# Minibinder variants against a Brachyspira LRR protein

The target was the disease resistance R13L4/SHOC-2-like LRR domain-containing protein from Brachyspira.

Target sequence: MSNIKKLSIYCENLKQLPKEICNLINLKKLYIYCENLESLTNEIERLTNLEFIRIECENLKQLPKEIGNLINLKELSIYCKNLKSLTNEIEKLTNLESIHIECENLKQLPKEIHNLIKLKRFDIDCPNSENFPDGIAKLINLETIYIRNCNGKLNLQYLIGGIVKLNNLKSLYLDIE

Starting binder: MELTTRDYFAIWRKLAKKLLKAARNGDGEAYEKYKDELIALLLEEMGDNDSDSFFVVVVIVNQ

In silico complex, binder last:
């Protein structure tokens, strides 16, 4: 039991997870489906072995900046309708191979993603974002780019001109409406 | 035709809702069915050789 490596949590009407989940220090994969969750503890940083995190929480307004201390993360998937911003500490996650952000009301995406050089998949759907990250064309390991509903924030000519130089690209989806 | 991460997420969400409903209603047979389906889905998505299964936690707070 104490050597749990893969945890999947499903909650109804719970506003906070017990911080004791952060005692599972061998955890490598964490899936959270908790619509009413309002916060995620900063003690998440204790889960230093995490390689994969997926969060769907409709009421979550922010991620703790300490998520940037999870330096072994290979995948970050955030499906949080009312999340307002992503911390710039995401730029510390230099081992990320996949990022998925589907956040209807997110206003601010990280501005600097050029340090995420191991990214293979960049997948976003953030229709109300006020910005779009620079430097995607510098991420030479990208294999998949999936961008939806960000038309007003994309310089399409600049983006296309950059991504045609990505030698590993296998799949491109752009919703440019 | 291989399922995308978005496809896995859509299936996961549907199963998560069914699991929570089964737990809320005290339907143990449905609960075990959807728990097993969720575990299988997550293991399929990862495709790794790690034999460890998922530990599943469900929390229902009555309002």
């Amino acid at each position: 039991m104490s050597n749990i490596k893969k945890l999947s949590i499903y909650c109804e009407n719970l506003k906070q997870l017990p911080k004791e989940i952060c005692n599972l220090i061998n955890l490598k994969k964490l899936y959270i489906y908790c619509e009413n969750l309002e916060s995620l503890t900063n003690e998440i940083e204790r889960l230093t072995n995490l390689e994969f995190i997926r969060i769907e929480c409709e009421n979550l307004k922010q991620l703790p900046k300490e998520i940037g201390n999870l330096i072994n993360l290979k995948e970050l998937s955030i499906y949080c309708k009312n999340l307002k911003s992503l911390t710039n500490e995401i730029e510390k996650l230099t081992n990320l191979e996949s990022i998925h952000i589907e956040c209807e009301n997110l206003k601010q995406l990280p501005k600097e993603i050029h340090n995420l050089i191991k990214l293979k998949r960049f997948d976003i759907d953030c229709p109300n974002s006020e910005n779009f990250p620079d430097g995607i064309a510098k991420l030479i390991n990208l294999e998949t780019i999936y961008i939806r509903n960000c038309n007003g924030k994309l310089n399409l000519q600049y983006l296309i001109g950059g991504i045609v130089k990505l030698n590993n690209l296998k799949s491109l989806y752009l919703d440019i409406e | 035709m291989e399922l995308t991460t978005r496809d896995y997420f859509a299936i996961w969400r549907k199963l998560a809702k069914k699991l929570l409903k089964a737990a809320r209603n005290g339907d143990g047979e449905a609960y075990e069915k959807y728990k097993d389906e969720l575990i299988a889905l997550l293991l399929e998505e990862m495709g790794d050789n790690d034999s460890d299964s998922f530990f599943v936690v469900v929390v229902i707070v009555n309002q």

All structures and binding outcomes here were predicted by computation, and none was measured in an experiment.

1. With F55L and V59I, both in its strand, the binder was predicted to bind better than the starting design. L55 kept the phenylalanine's packing against target I4 and L7 and its backbone hydrogen bonds to target K6 and S8. I59 stayed paired with target Y10 and E12 and extended its packing from target L14 to P18, while binder M46 picked up target Y31. Fuller coverage of the nonpolar L14/P18 patch may have helped, but neither swap was tested alone. This variant became the current lead.

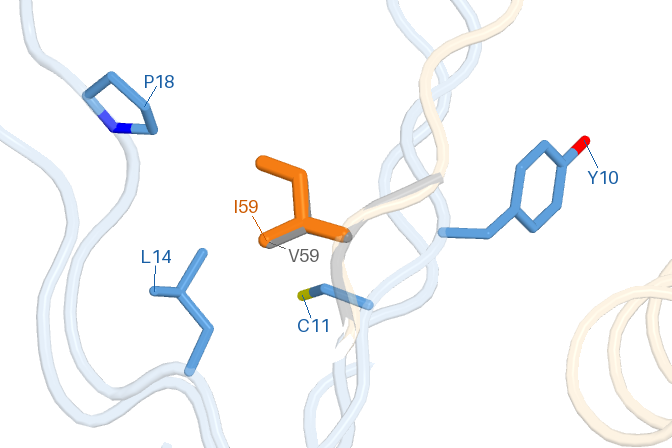
V59I beside target Y10, C11, L14 and P18, with the old side chain in gray, the new one in orange and target residues in blue. Here and below, any dashes link polar atoms that lie close in one sampled model; some don't hold up in repeat predictions, and the text doesn't count them.

2. K17M and L20F, in the first helix, gave a variant predicted to bind far worse than the current lead. M17 lay against target Y33 as the lysine had. F20 kept the leucine's contacts with target Y10, C11 and Y33 and added E12. These contacts did not explain the drop, though the lost charge at 17 or the bulkier ring at 20 could have contributed. Neither swap was kept.

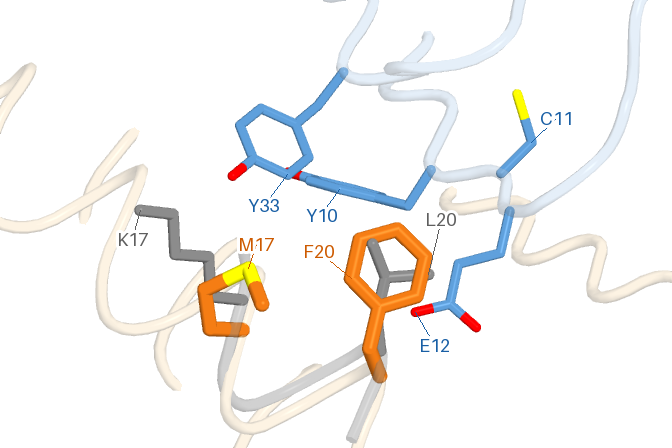
L20F and K17M with target Y10, C11, E12 and Y33.

3. Swapping in T5K and R6S near the start of the first helix left predicted binding about the same. T5 had only grazed target R121, whereas K5 rested against it and formed a salt bridge with target E75. S6 made no lasting contact, giving up the arginine's salt bridge to target D123 and packing on Y146, but also escaping the like charge of target R148. Gains and losses may have cancelled, and the current lead was unchanged.

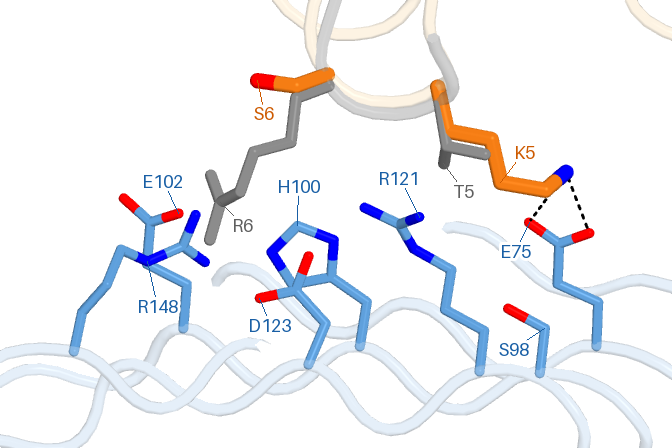
R6S and T5K with target E75, H100, E102, R121, D123 and R148.

4. The variant carrying F9M in the first helix and M46D in the second was predicted to bind better. M9 stayed against target Y79 and traded contact with target E56 for R54. M46 had lain on target K6, K29 and Y31; the aspartate formed salt bridges with those lysines and a hydrogen bond to the tyrosine, a chemical match for this basic patch. Elsewhere, binder K17 eased away from target Y33, and binder D48 and D50 lost, respectively, packing and a backbone hydrogen bond with target K6. This comparison could not apportion the gain, and both swaps entered the current lead.

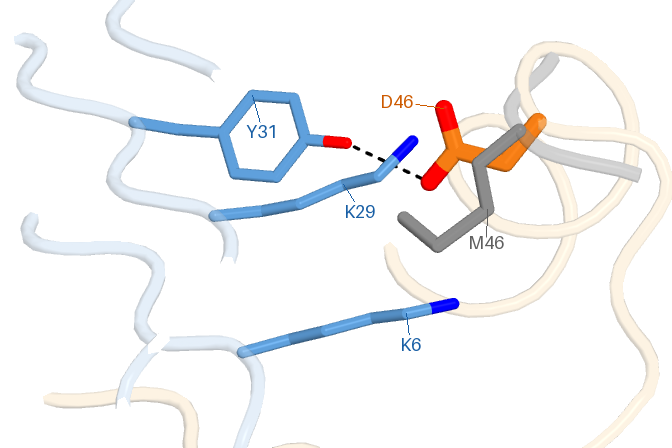
M46D with target K6, K29 and Y31.

5. S53I, in the loop before the strand, and V57P, within it, were together predicted to make binding far worse. S53 had made backbone hydrogen bonds with target K5 and K6, and V57 had done so with target S8 and Y10 while touching L7. The variant could not be placed reliably on the target. Proline has no backbone NH to donate and fits strands poorly, so broken pairing was a likely cause, although S53I may have shared the blame. Both were dropped.

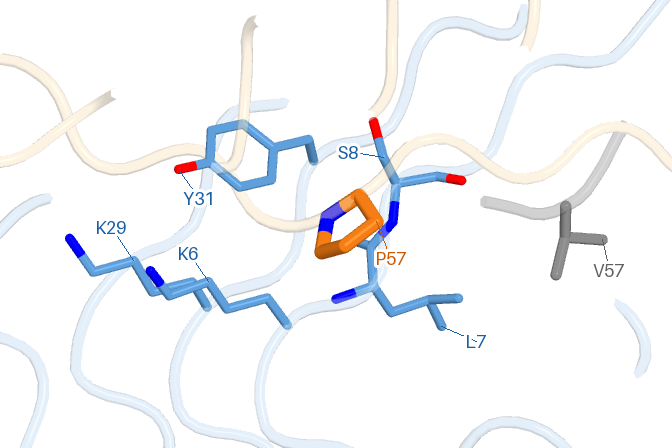
V57P, overlaid on the earlier design's pose, with target K6, L7, S8, K29 and Y31.

6. With E45D in the second helix and F54E in the strand, the binder was predicted to bind far worse. E45 had formed a salt bridge with target R54, and the F54 ring had covered target K6, S8 and Y31. No dependable model of the new complex emerged. The shorter aspartate might have fallen short of the arginine, and glutamate would have put a charge where an aromatic ring had packed. The current lead stood.

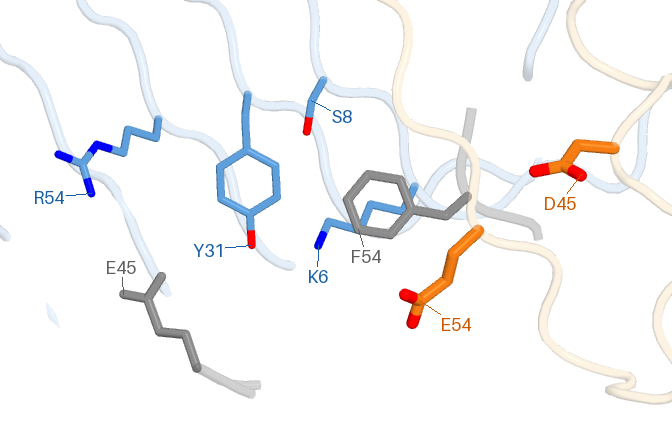
F54E and E45D with target K6, S8, Y31 and R54.

7. K17E combined with F54Q was also predicted to bind far worse. In the current lead, K17 only brushed target Y33, while F54 sat on target K6, S8 and Y31. The variant's binding position was too uncertain to read contacts from. Another poor result with a polar residue at 54 suggested that the ring mattered, but the charge reversal at 17 could equally have been responsible. Neither swap was carried forward.

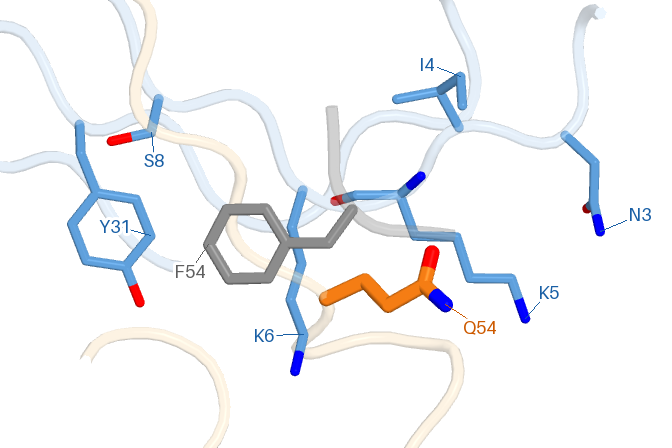
F54Q, superimposed on the earlier design's pose, with target N3, I4, K5, K6, S8 and Y31.

8. D46M, which restored the original methionine, was predicted to bind about as well as the current lead. The salt bridges to target K6 and K29 and the hydrogen bond to target Y31 gave way to packing on the same residues. Binder D48, D50 and S53 gained contacts with target K6, perhaps in compensation. Since either residue served at 46, F9M was the likelier source of the gain in variant 4. The current lead retained D46.

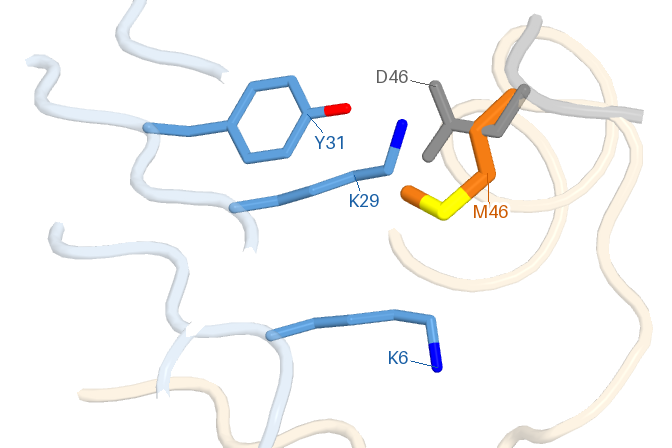
D46M with target K6, K29 and Y31.

9. Pairing L20F with V57L produced a variant predicted to bind worse. F20 touched target Y10, C11, E12 and Y33, just as the leucine did in the current lead. L57 preserved the backbone bonds to target S8 and Y10, but its packing moved from target L7 to I9. The ring at 20 thus added bulk without new partners, and leucine generally favors strands less than valine does. Either could have accounted for the loss, and both swaps were set aside.

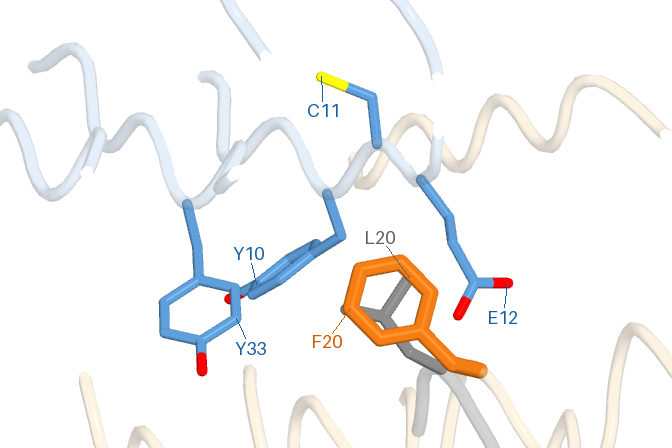
L20F with target Y10, C11, E12 and Y33.

10. K17V alone was predicted to make the binder bind far worse. The lysine's faint contact with target Y33 did not explain so large an effect, and the variant yielded no trustworthy bound structure. Methionine, glutamate and valine at 17 all removed a positive charge, so attraction to the target's acidic residues or a role in the binder's own fold may have been lost. Valine's low helix propensity could have added to the cost. K17 stayed.

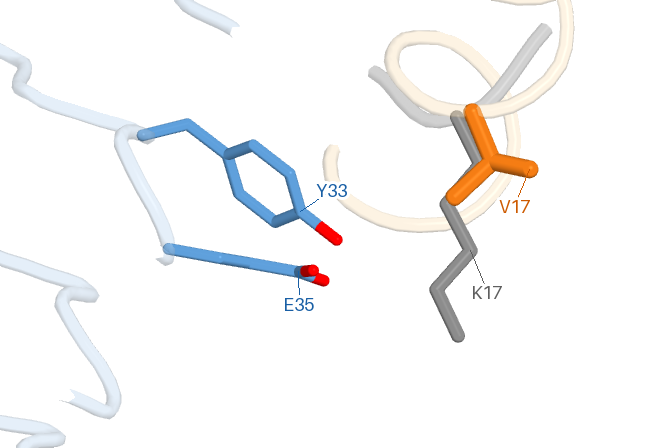
K17V, placed on the earlier design's pose, with target Y33 and E35.

11. The R13D variant, altered in the first helix, was predicted to bind worse. R13 had lain against target E56 and formed a salt bridge with it. The aspartate found a hydrogen bond to target Y33 but brought a negative charge close to that glutamate. Binder M9 also shifted from target R54 to E56, and binder L43 lost touch with target K6. Turning attraction into repulsion probably outweighed the new hydrogen bond, and R13 was kept.

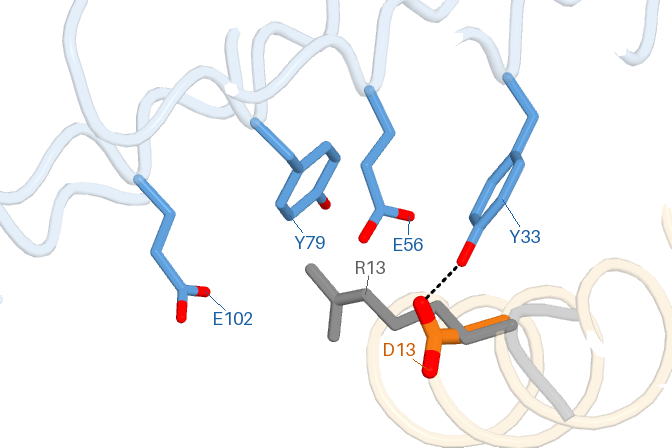
R13D with target Y33, E56, Y79 and E102.

12. When R13K and R24Y were made together in the first helix, predicted binding was far worse. R13 had been salt-bridged to target E56 and R24 to target E12, and the variant settled into no reliable position. Lysine preserved the charge at 13, though with less reach and hydrogen-bonding capacity, whereas tyrosine removed the charge at 24. Disruption of either ion pair was plausible, and the current lead kept both arginines.

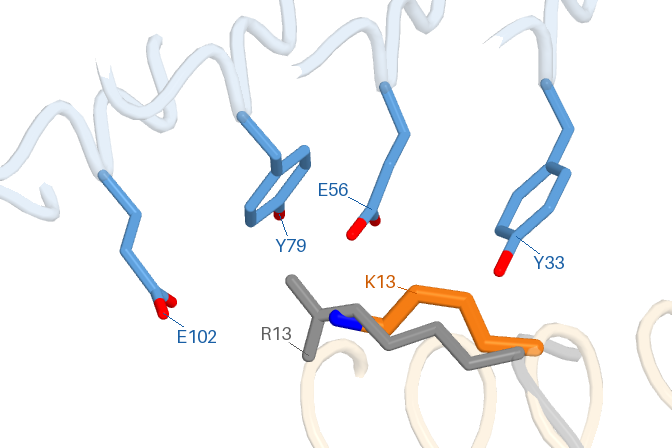
R13K, overlaid on the earlier design's pose, with target Y33, E56, Y79 and E102.

13. V61K, at the end of the strand, made little difference to predicted binding. The lysine maintained the backbone hydrogen bonds with target E12 and N13 and still leaned on N13. Packing against target L14 disappeared, as did the hydrogen bond from binder D46 to target Y31. This suggested that the backbone at 61 mattered more than its nonpolar side-chain contact. The swap was not adopted.

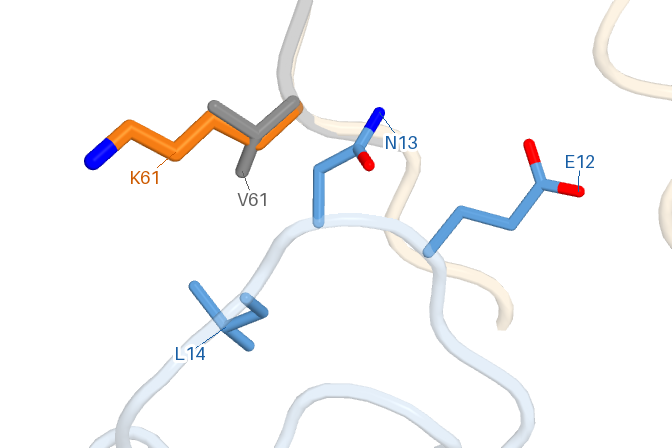
V61K with target E12, N13 and L14.

14. With M9R in the first helix, the binder was predicted to bind better. Methionine had packed against target R54 and Y79. Arginine held on to the tyrosine and formed salt bridges with target E56 and E102, while binder K17 returned to target Y33. A long side chain with a positive tip apparently suited a site where acidic residues flank an aromatic ring, offering charge pairing that neither phenylalanine nor methionine could. R9 joined the current lead.

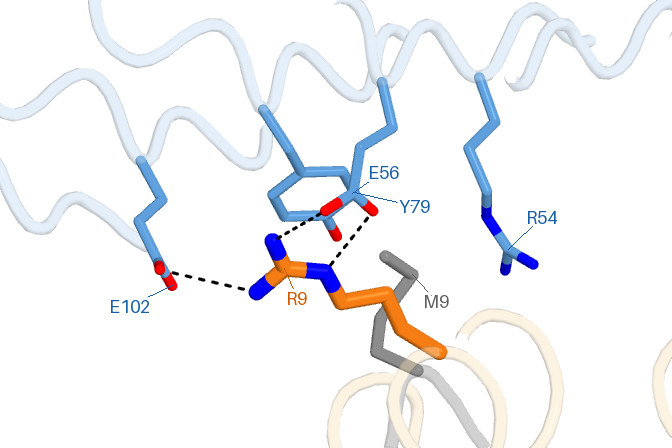
M9R with target R54, E56, Y79 and E102.

15. The strand swap I59Y gave a variant predicted to bind better. Isoleucine had reached target L14 and P18; tyrosine covered these as well as target I9, C11 and L17, with the backbone bonds to target Y10 and E12 intact. Binder I60 lost its contact with target E12. The larger ring probably filled this mostly nonpolar surface more completely than valine or isoleucine had. This variant became the current lead.

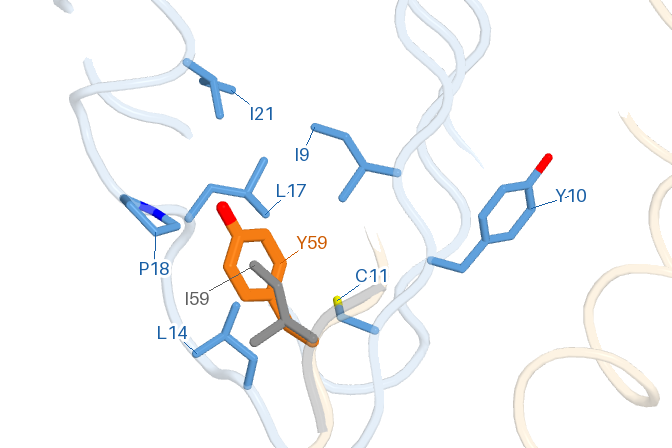
I59Y with target I9, Y10, C11, L14, L17, P18 and I21.

16. V61F was predicted to bind worse than the current lead. Valine had made backbone hydrogen bonds with target E12 and N13 and packed against N13 and L14. Phenylalanine only skimmed target E12 and N13, and those bonds were gone. Because the flexible lysine had kept them at no evident cost, the rigid ring may have pried the end of the strand away. V61 was retained.

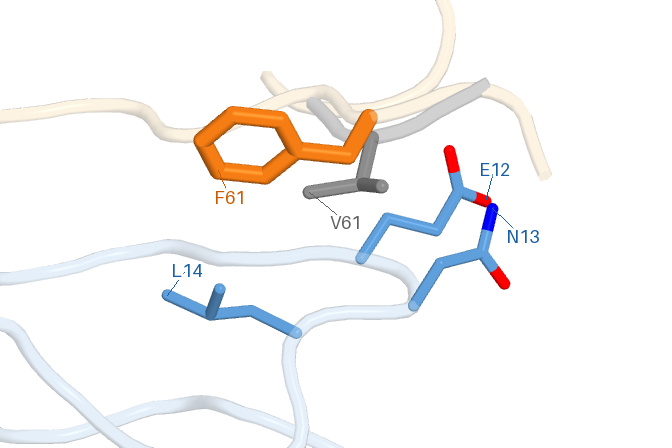
V61F with target E12, N13 and L14.

17. Combining S53E in the loop with V58P in the strand gave a binder predicted to bind worse. E53 kept the serine's backbone bonds to target K5 and K6, and P58, like the valine, hardly met target Y10. Binder F54 gained packing on target Y31, while binder Y59 lost target L17. These small shifts did not clearly explain the result, though proline may have distorted the strand or weakened the binder's fold. Neither swap was kept.

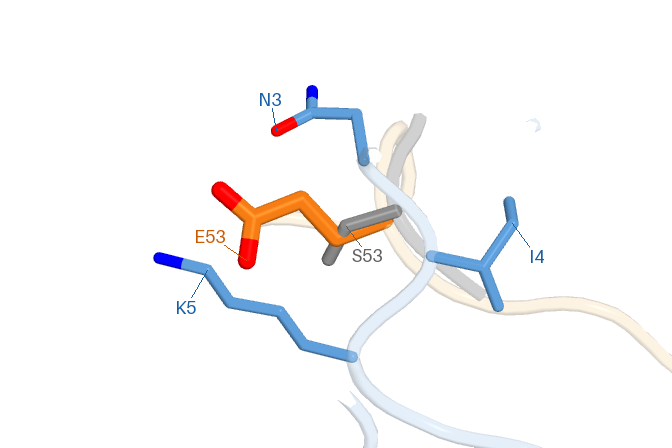
S53E with target N3, I4 and K5.

The best design overall was variant 15, which differed from the start by F9R, M46D, F55L and V59Y. It was predicted to bind far better than the starting binder, and its interface was modelled with confidence.

Final binder: MELTTRDYRAIWRKLAKKLLKAARNGDGEAYEKYKDELIALLLEEDGDNDSDSFLVVVYIVNQ

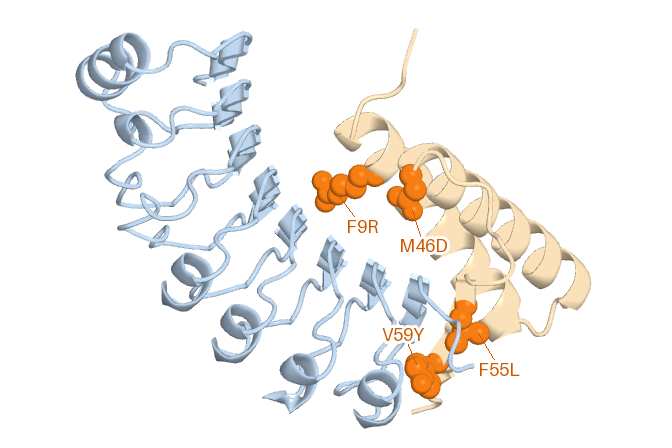
The whole final complex, with the target in pale blue, the binder in pale orange and side chains that differ from the start as orange spheres.

The predictions favored a binder strand that paired with the target's backbone from K5 to N13, through binder positions 53, 55, 57, 59 and 61. Along it, the best design had nonpolar side chains at 54, 55 and 57 and a large aromatic, tyrosine, at 59 to cover the patch around target L14. Position 61 accepted valine or lysine, both of which preserved its backbone bonds.

On the first helix, the predictions favored positive charge: arginine at 9 and 13 facing the target's E56/E102 patch, lysine at 17 despite its modest contact and, less certainly, arginine at 24 opposite target E12. Binder W12, A16 and L20 packed over target Y10 and Y33, though W12 and A16 were never varied. On the second helix, binder E45 paired with target R54, and position 46 took either aspartate or methionine. Binder positions 5 and 6 tolerated a joint change.

The clearest things to avoid, judging by predictions for single swaps, were aspartate at binder position 13, valine at 17 and phenylalanine at 61. Paired swaps also argued, less conclusively, against proline in the strand, a polar residue at 54 and phenylalanine at 20.